# A minibinder against a Burkholderiales decarboxylase: substitutions across the interface

The target is a decarboxylase from Burkholderiales, and the chain used here may be one domain of it.

Target sequence: MHKSHYQRFIMPTAIRIGVLIPENNTRVAEELPLWLPGCRLEVVKIPRDKGLLNAAALPAYKENALALAREKLGTGDIDVVAYGCTAAGFLLGPVGDQELARQLRENTGKPVATIASSMTSVLTQDGIRKVAVVTPYSDAVNAQLKGFISNAGIEIAAFDSLYAKDVDELGRISAQAVSHIARQTMNDDCEAMFIACAQLPTFNVLHQLETEFGRPVYSSIQAMATQIQAIAS

Starting binder sequence: GLTVAELADEAIDFYIDPYREGRISEEALANFISFAFFIAFFMPDLSIEEALEKAREKASEEFGDEIYEEFLKAYEEDEER

Folding the sequences together gives this model.
Amino acid sequence: MHKSHYQRFIMPTAIRIGVLIPENNTRVAEELPLWLPGCRLEVVKIPRDKGLLNAAALPAYKENALALAREKLGTGDIDVVAYGCTAAGFLLGPVGDQELARQLRENTGKPVATIASSMTSVLTQDGIRKVAVVTPYSDAVNAQLKGFISNAGIEIAAFDSLYAKDVDELGRISAQAVSHIARQTMNDDCEAMFIACAQLPTFNVLHQLETEFGRPVYSSIQAMATQIQAIAS
Amino acid sequence: GLTVAELADEAIDFYIDPYREGRISEEALANFISFAFFIAFFMPDLSIEEALEKAREKASEEFGDEIYEEFLKAYEEDEER
Repeated sequence: MHKSHYQRFIMPTAIRIGVLIPENNTRVAEELPLWLPGCRLEVVKIPRDKGLLNAAALPAYKENALALAREKLGTGDIDVVAYGCTAAGFLLGPVGDQELARQLRENTGKPVATIASSMTSVLTQDGIRKVAVVTPYSDAVNAQLKGFISNAGIEIAAFDSLYAKDVDELGRISAQAVSHIARQTMNDDCEAMFIACAQLPTFNVLHQLETEFGRPVYSSIQAMATQIQAIAS
Repeated sequence: GLTVAELADEAIDFYIDPYREGRISEEALANFISFAFFIAFFMPDLSIEEALEKAREKASEEFGDEIYEEFLKAYEEDEER
């Protein structure tokens, strides 16, 4: 008896999600409910400068994230805490991302999903061995993202980046620009594509690209939604 | 002087060019960046001397002493300014 088939007839209880995102993020609150119909969001924005994150900026960013999580999400009626900061998560690497997740669990008493680890989780769960990747990131963040994927035993067979120079340029990247670089990057060797970053407009392009490529296309927000749903089940 | 986090940023920035030139593998760069952020994130109170020694050990492991020595020379020149 196919478990996923029968579970579609069960009316799920709304998932109450506490989501931490960078102050500049405009996409998670818009797109996450489209992937998780009926969810309730408590959105917690973490202050950040307009420049790209680096090691000098991250300690204050981390302390603010942990403090806000304790203050806003530790005593609330929340089912899952989601850390929706992609570049910050990738820069930590898999071990540092796991440690941040542990600290968030400690501060909130709730199960935690991180958007960075959600990338490798969805690829692994679907048996993807060769992936095309599109990002908006710098070389340093791209190296860390590639490290997540290679650590999971997955090959990156195609890669490109929009190289956004700051949060304002990142916020101006259009769905058309995302679709264009996805088409330029995808090739016949790839079993799937991953479009990284929670600030890219992806909800409206994923299905179109999947149809066009005949292969799965994932995004960071969609991957996080998948892991949130898995934790809540 | 620099903080540990600022030292981490200087080291990462320095290693981008050797990486682009093929002198540092993608895996080695990623491992060093993860190390540098972990130190900055969870050990910010190390002295600069302690942080440089940890950086030396990690750099030697990942891409060898020669490239680390190039970084150290560049770091010492900037410190004098």

The structures and the outcomes below are all computed rather than measured, and no experiment has yet tested any of these effects.

## Helices 1 and 2 against Ala140, Lys62 and Glu99

The first mutant combines Tyr15 to Phe with Ile33 to Leu in the starting design, and its predicted binding is greatly reduced. Tyr15, on binder helix 1, has no steady contact with the target. Ile33, on helix 2, packs against the target's Ala140 and Gln144. The model finds no reliable placement for the mutant. Leu is as large and as hydrophobic as Ile, so the contacts offer no clear reason for the loss. The starting design remains the best so far.

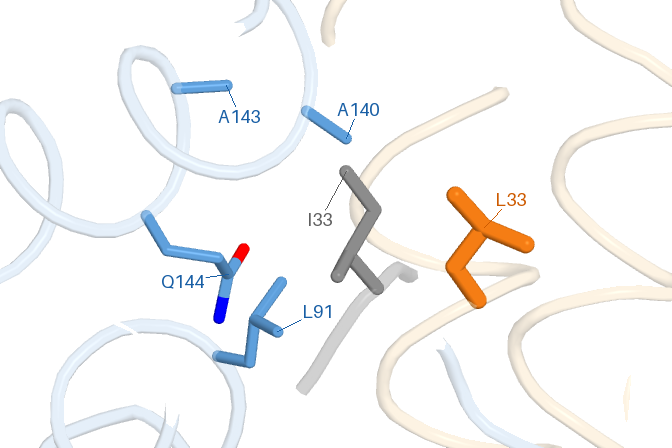
Binder Ile33 to Leu, old side chain in gray and new one in orange, laid onto the earlier pose beside target residues Leu91, Ala140, Ala143 and Gln144 in blue. These views use one predicted model apiece and draw its polar contacts as dashes; some don't hold up in repeat predictions, and the text doesn't count them.

Tyr19 to Asp and Phe41 to Trp, again made in the starting design, also leave predicted binding greatly reduced. Tyr19, on helix 1, only grazes the target's Lys146, whereas Phe41, on helix 2, packs against Leu58, Pro59, Lys62 and Leu92. Neither new side chain can be placed with confidence. Trp is larger than Phe and may not fit this site, but the paired change at residue 19 prevents a firm assignment. The starting design is kept.

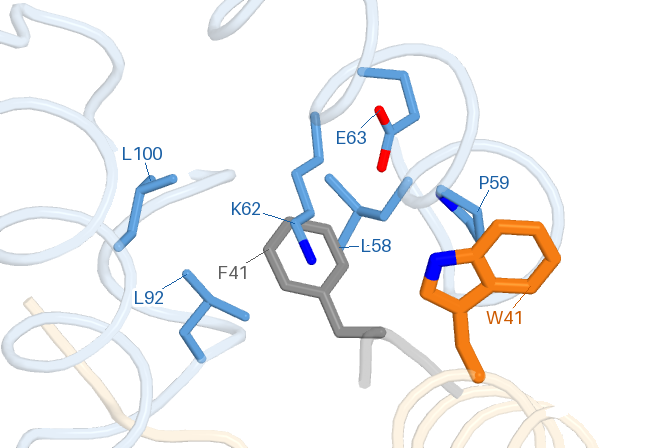
Binder Phe41 to Trp, laid onto the earlier pose near target residues Leu58, Pro59, Lys62, Glu63, Leu92 and Leu100.

With Ala5 to Ile and Phe42 to Tyr, predicted binding is once more greatly reduced relative to the starting design. Ala5, on helix 1, lightly touches the target's Ala55 and Ala56; Phe42, on helix 2, packs on Glu99. The mutant has no dependable pose. The bulk of Ile may crowd the small alanines, although the contribution of the Tyr cannot be separated. This pair is not carried forward.

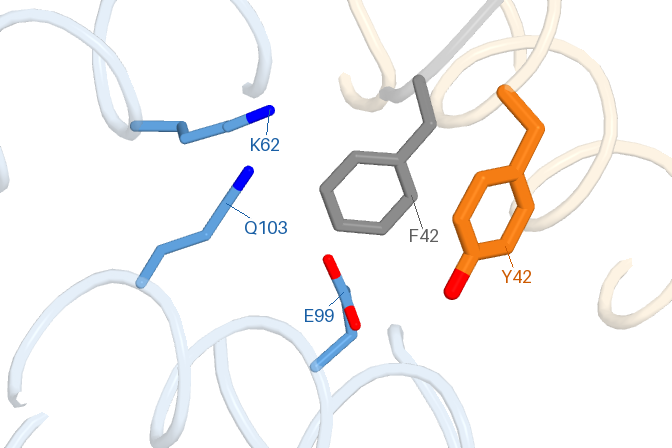
Binder Phe42 to Tyr, laid onto the earlier pose near target residues Lys62, Glu99 and Gln103.

Pro18 to Ala and Ile33 to Leu, introduced together into the starting design, give improved predicted binding. Residue 18, on helix 1, has no steady target contact before or after, and Leu33 keeps the packing of Ile33 on Ala140 and Gln144. Elsewhere, Phe38 and Phe42 gain packing on the target's Gly96, while Phe41 gains Leu100 and gives up Pro59. This broader aromatic contact may explain the gain, but neither substitution can be credited alone. The mutant becomes the best design so far, carrying Ala18 and Leu33.

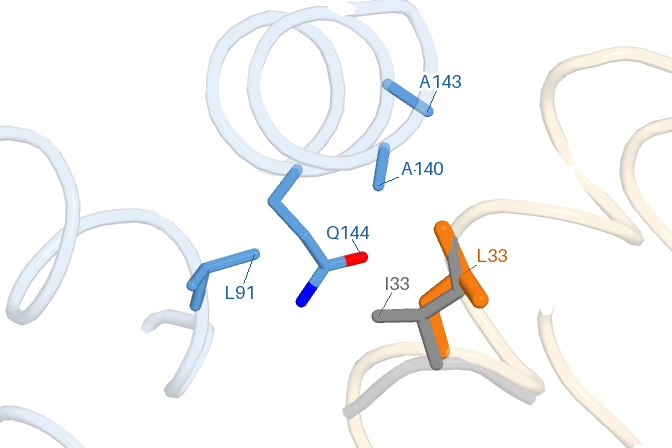
Binder Ile33 to Leu beside target residues Leu91, Ala140, Ala143 and Gln144.

## From the Asn54 loop to the Lys146 helix

Asp9 to Ile and Phe41 to Gln greatly reduce predicted binding against that new best design. On helix 1, Asp9 packs on the target's Asn54 and Ala55, and its side chain hydrogen-bonds to the backbone of Ala55 and Ala56. Phe41 packs on Leu58, Lys62, Leu92 and Leu100, and its own backbone hydrogen-bonds to Lys62. The mutant's pose is unreliable. A plausible reason is that the Ile side chain cannot form hydrogen bonds, though the Gln substitution may also contribute. The best design is unchanged.

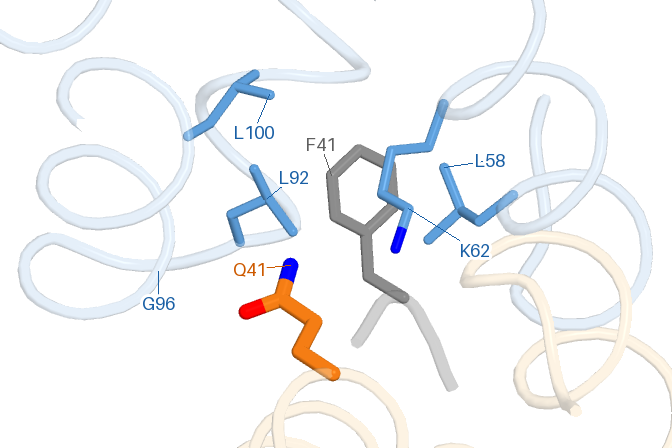
Binder Phe41 to Gln, laid onto the earlier pose near target residues Leu58, Lys62, Leu92, Gly96 and Leu100.

Asp9 to Tyr combined with Phe37 to Ser likewise leaves predicted binding greatly reduced. Asp9 has the contacts just described, and Phe37, on helix 2, packs on the target's Asn54, Ala55, Leu58 and Leu91. No convincing placement emerges for the mutant. Tyr, like Ile, lacks the negative charge of Asp, which may matter beside the backbone of Ala55 and Ala56. The change at residue 37 keeps this uncertain, and the best design stays as it is.

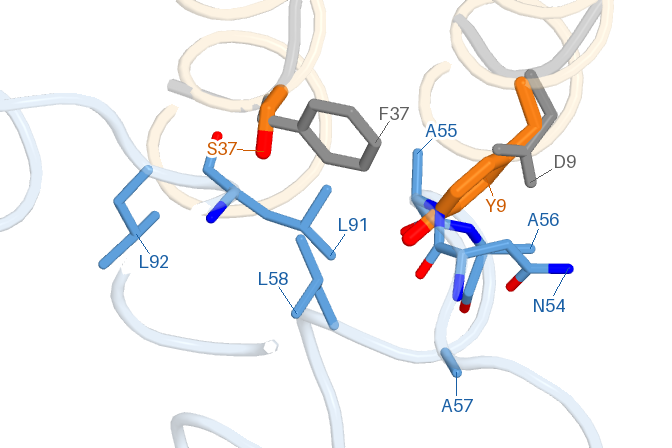
Binder Asp9 to Tyr and Phe37 to Ser, laid onto the earlier pose near target residues Asn54, Ala55, Ala56, Ala57, Leu58, Leu91 and Leu92.

The pair Glu26 to Pro and Phe42 to Leu also brings a large reduction in predicted binding. Glu26, on helix 2, packs on the target's Lys146 and forms a salt bridge with it. Phe42 packs on Lys62, Gly96, Glu99, Leu100 and Gln103. The model is not confident where the mutant sits. Uncharged Pro cannot replace the salt bridge, a likely cost, but the smaller Leu at residue 42 could be costly too. Neither substitution is retained.

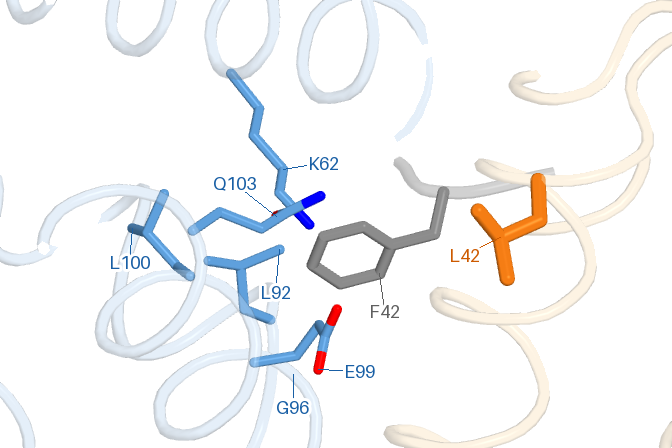
Binder Phe42 to Leu near target residues Lys62, Leu92, Gly96, Glu99, Leu100 and Gln103.

Ala5 to Val and Phe37 to Trp together greatly reduce predicted binding. In the best design so far, Ala5 packs on the target's Ala56 and Pro59, while Phe37 covers Asn54, Ala55, Leu58 and Leu91. The mutant's pose cannot be trusted. Both new side chains are larger than those they replace, so crowding is a reasonable inference, without showing which one matters. The best design still carries Ala5 and Phe37.

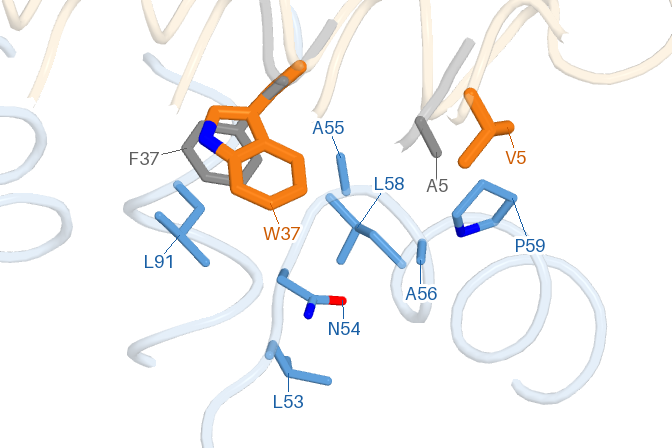
Binder Ala5 to Val and Phe37 to Trp near target residues Leu53, Asn54, Ala55, Ala56, Leu58, Pro59 and Leu91.

## The middle of helix 2, around Leu58, Leu91 and Ala143

Phe37 to Asn with Ala51 to Phe gives greatly improved predicted binding. Asn37 keeps the packing on the target's Leu58 and Leu91, gives up Asn54 and Ala55, and adds a side-chain hydrogen bond to the backbone of Leu91. Residue 51, on helix 3, has no steady target contact in either form. Around them, Asp9 exchanges its hydrogen bond to the Ala56 backbone for packing on Ala56; Glu26 and Ala30 gain packing on Ala143, while Leu29 loses it. The polar Asn side chain probably helps through its new hydrogen bond, but Phe51 is not tested separately. Both substitutions enter the new best design.

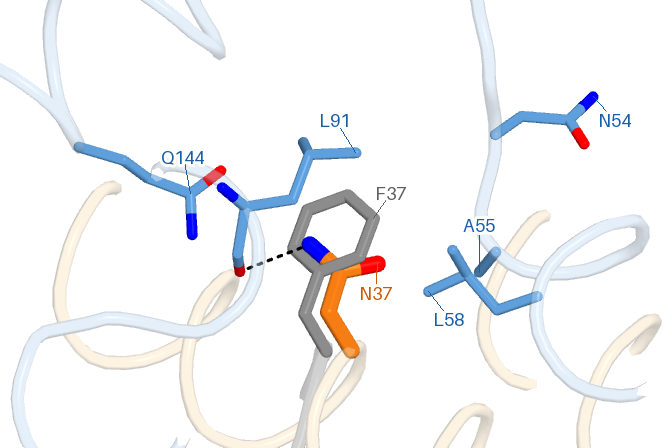
Binder Phe37 to Asn near target residues Asn54, Ala55, Leu58, Leu91 and Gln144.

Ala30 to Glu and Phe42 to Met, added to this design, greatly reduce predicted binding. Ala30, on helix 2, packs on the target's Ala143, and Phe42 reaches Lys62, Leu92, Gly96, Glu99, Leu100 and Gln103. The modelled complex loses its well-defined pose. Glu is larger than Ala and charged, which may suit Ala143 poorly; the loss of the aromatic ring at residue 42 is an equally open possibility. The best design is unchanged.

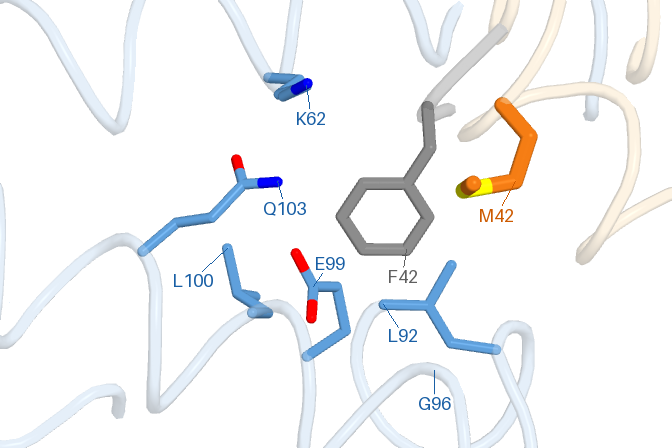
Binder Phe42 to Met, laid onto the earlier pose near target residues Lys62, Leu92, Gly96, Glu99, Leu100 and Gln103.

Ala18 to Pro and Asn37 to Phe restore two earlier residues, and predicted binding is greatly reduced. Here the model does place the mutant. Residue 18 still has no steady target contact. Phe37 recovers packing on the target's Asn54 and Ala55 but loses the hydrogen bond to the Leu91 backbone, which its nonpolar side chain cannot make. Asp9 regains its hydrogen bond to the Ala56 backbone but no longer packs there, Phe41 gains a backbone hydrogen bond to Lys62, and Glu26 and Ala30 lose Ala143. The missing Leu91 bond may weigh most, though Pro18 could contribute. Ala18 and Asn37 stay.

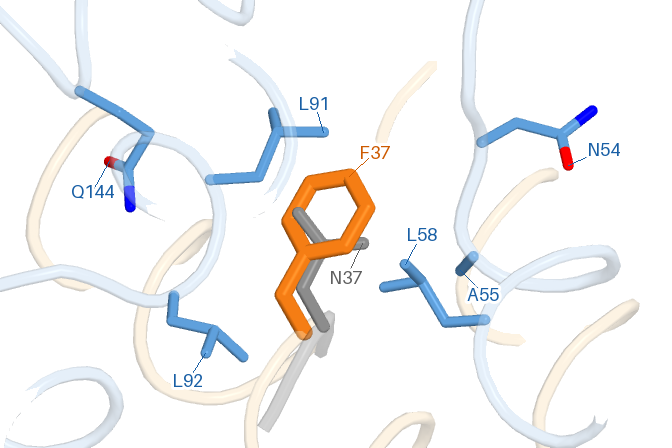
Binder Asn37 to Phe near target residues Asn54, Ala55, Leu58, Leu91, Leu92 and Gln144.

Asn37 to Asp, made alone, greatly reduces predicted binding. Asn37 packs on the target's Leu58 and Leu91 and hydrogen-bonds to the Leu91 backbone, whereas the Asp mutant has no reliable pose. The two side chains are nearly the same size, so the added negative charge is the likely problem beside two leucines. Because nothing else changes, the loss belongs to this substitution. Asn37 is kept.

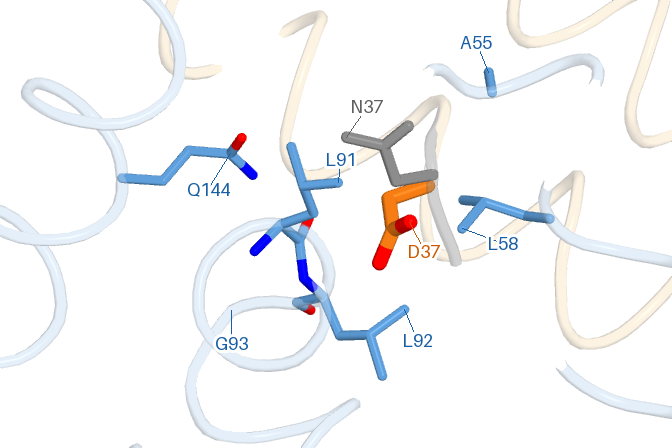
Binder Asn37 to Asp, laid onto the earlier pose near target residues Ala55, Leu58, Leu91, Leu92, Gly93 and Gln144.

## The helix 1 face and the Ala143 flank

Ile16 to Thr, also a single substitution, leaves predicted binding essentially unchanged. Ile16, on helix 1, packs on the target's Ala140, and the smaller, more polar Thr merely brushes it. This contact therefore seems to contribute little. The best design keeps Ile16.

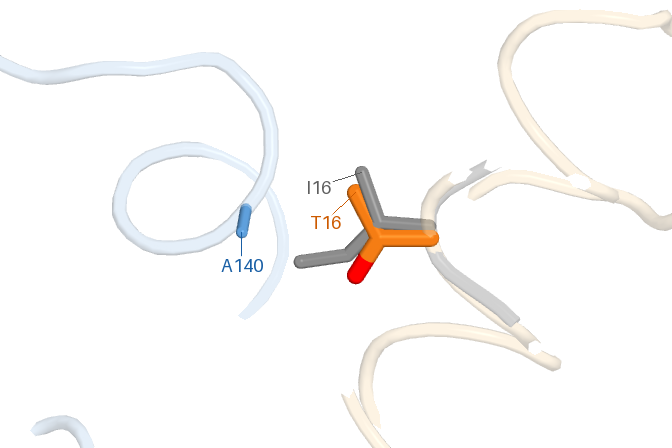
Binder Ile16 to Thr near target residue Ala140.

Tyr15 to Phe, this time alone, improves predicted binding. Residue 15 has no steady target contact with either side chain, so the interface does not explain the gain. The substitution removes a polar hydroxyl, and any benefit may arise within the binder itself. Phe15 joins the best design so far.

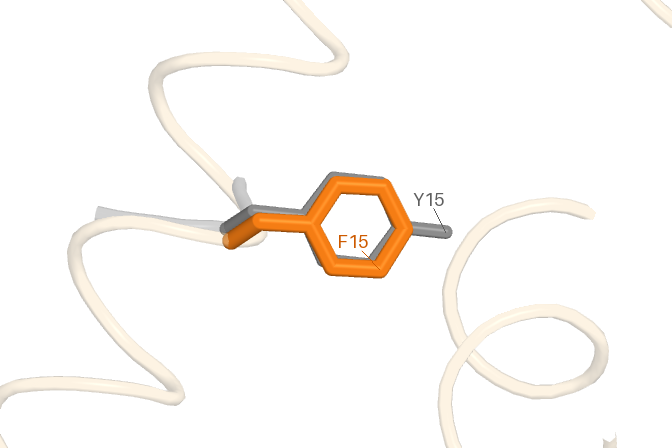
Binder Tyr15 to Phe, with no target residue close enough to be drawn.

Ala5 to Val and Ala30 to Arg, tried together in the design with Phe15, greatly reduce predicted binding. Val5 keeps the packing of Ala5 on the target's Ala56 and Pro59. Arg30 still packs on Ala143 but exchanges Gln144 for Gly147. Phe41 gains a backbone hydrogen bond to Lys62, while Glu26 loses Ala143, Ala40 loses Leu58 and Phe42 loses Leu92. The large, charged Arg may disturb the close packing at Ala143, but Val5 cannot be excluded. Neither substitution is adopted.

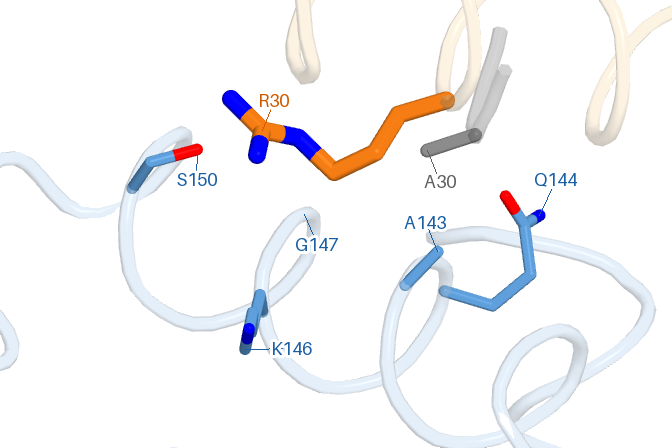
Binder Ala30 to Arg near target residues Ala143, Gln144, Lys146, Gly147 and Ser150.

## The best design and what this target wants from a binder

The best design overall carries Phe15, Ala18, Leu33, Asn37 and Phe51. Its predicted binding is far better than that of the starting design, and its modelled interface is confident.

Best binder sequence: GLTVAELADEAIDFFIDAYREGRISEEALANFLSFANFIAFFMPDLSIEEFLEKAREKASEEFGDEIYEEFLKAYEEDEER

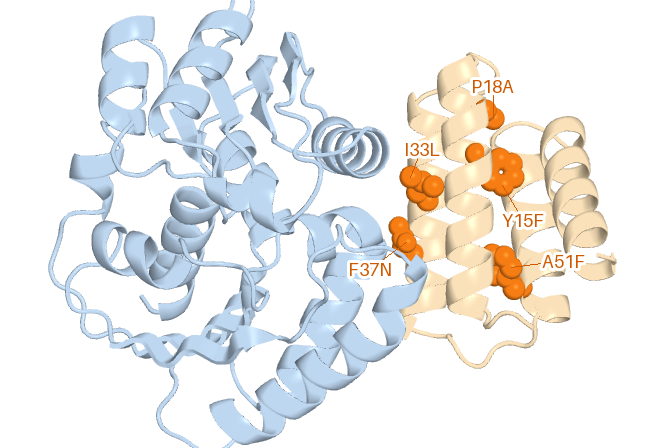
The whole complex, target in pale blue and binder in pale orange, with the side chains that differ from the starting design as orange spheres.

The predictions favor a helix 2 that presents aromatic side chains at binder positions 41 and 42, over the target's Leu58, Lys62, Leu92, Gly96 and Leu100. Every replacement tried at either position accompanies a large loss, though always beside a second substitution. Position 37 favors Asn, which packs on Leu58 and Leu91 and hydrogen-bonds to the Leu91 backbone. Asp is clearly disfavored there; the evidence against Phe, Ser and Trp is less direct, because each was tested with a partner.

At the edges, the predictions favor keeping Asp9 by the backbone of Ala55 and Ala56, and Glu26 opposite Lys146. Small residues look safest at positions 5 and 30, where larger ones appear only in mutants that lose heavily. All of these positions were tested in pairs, so the advice is provisional. Position 16 tolerates Thr. Leu33 works in the best design, but its separate effect is unknown.

Residues away from the target matter too: Phe15 helps on its own without touching it, while the separate effects of Ala18 and Phe51 remain unresolved. The predictions advise against burying a negative charge beside Leu58 and Leu91, and against judging a substitution by its contact count alone.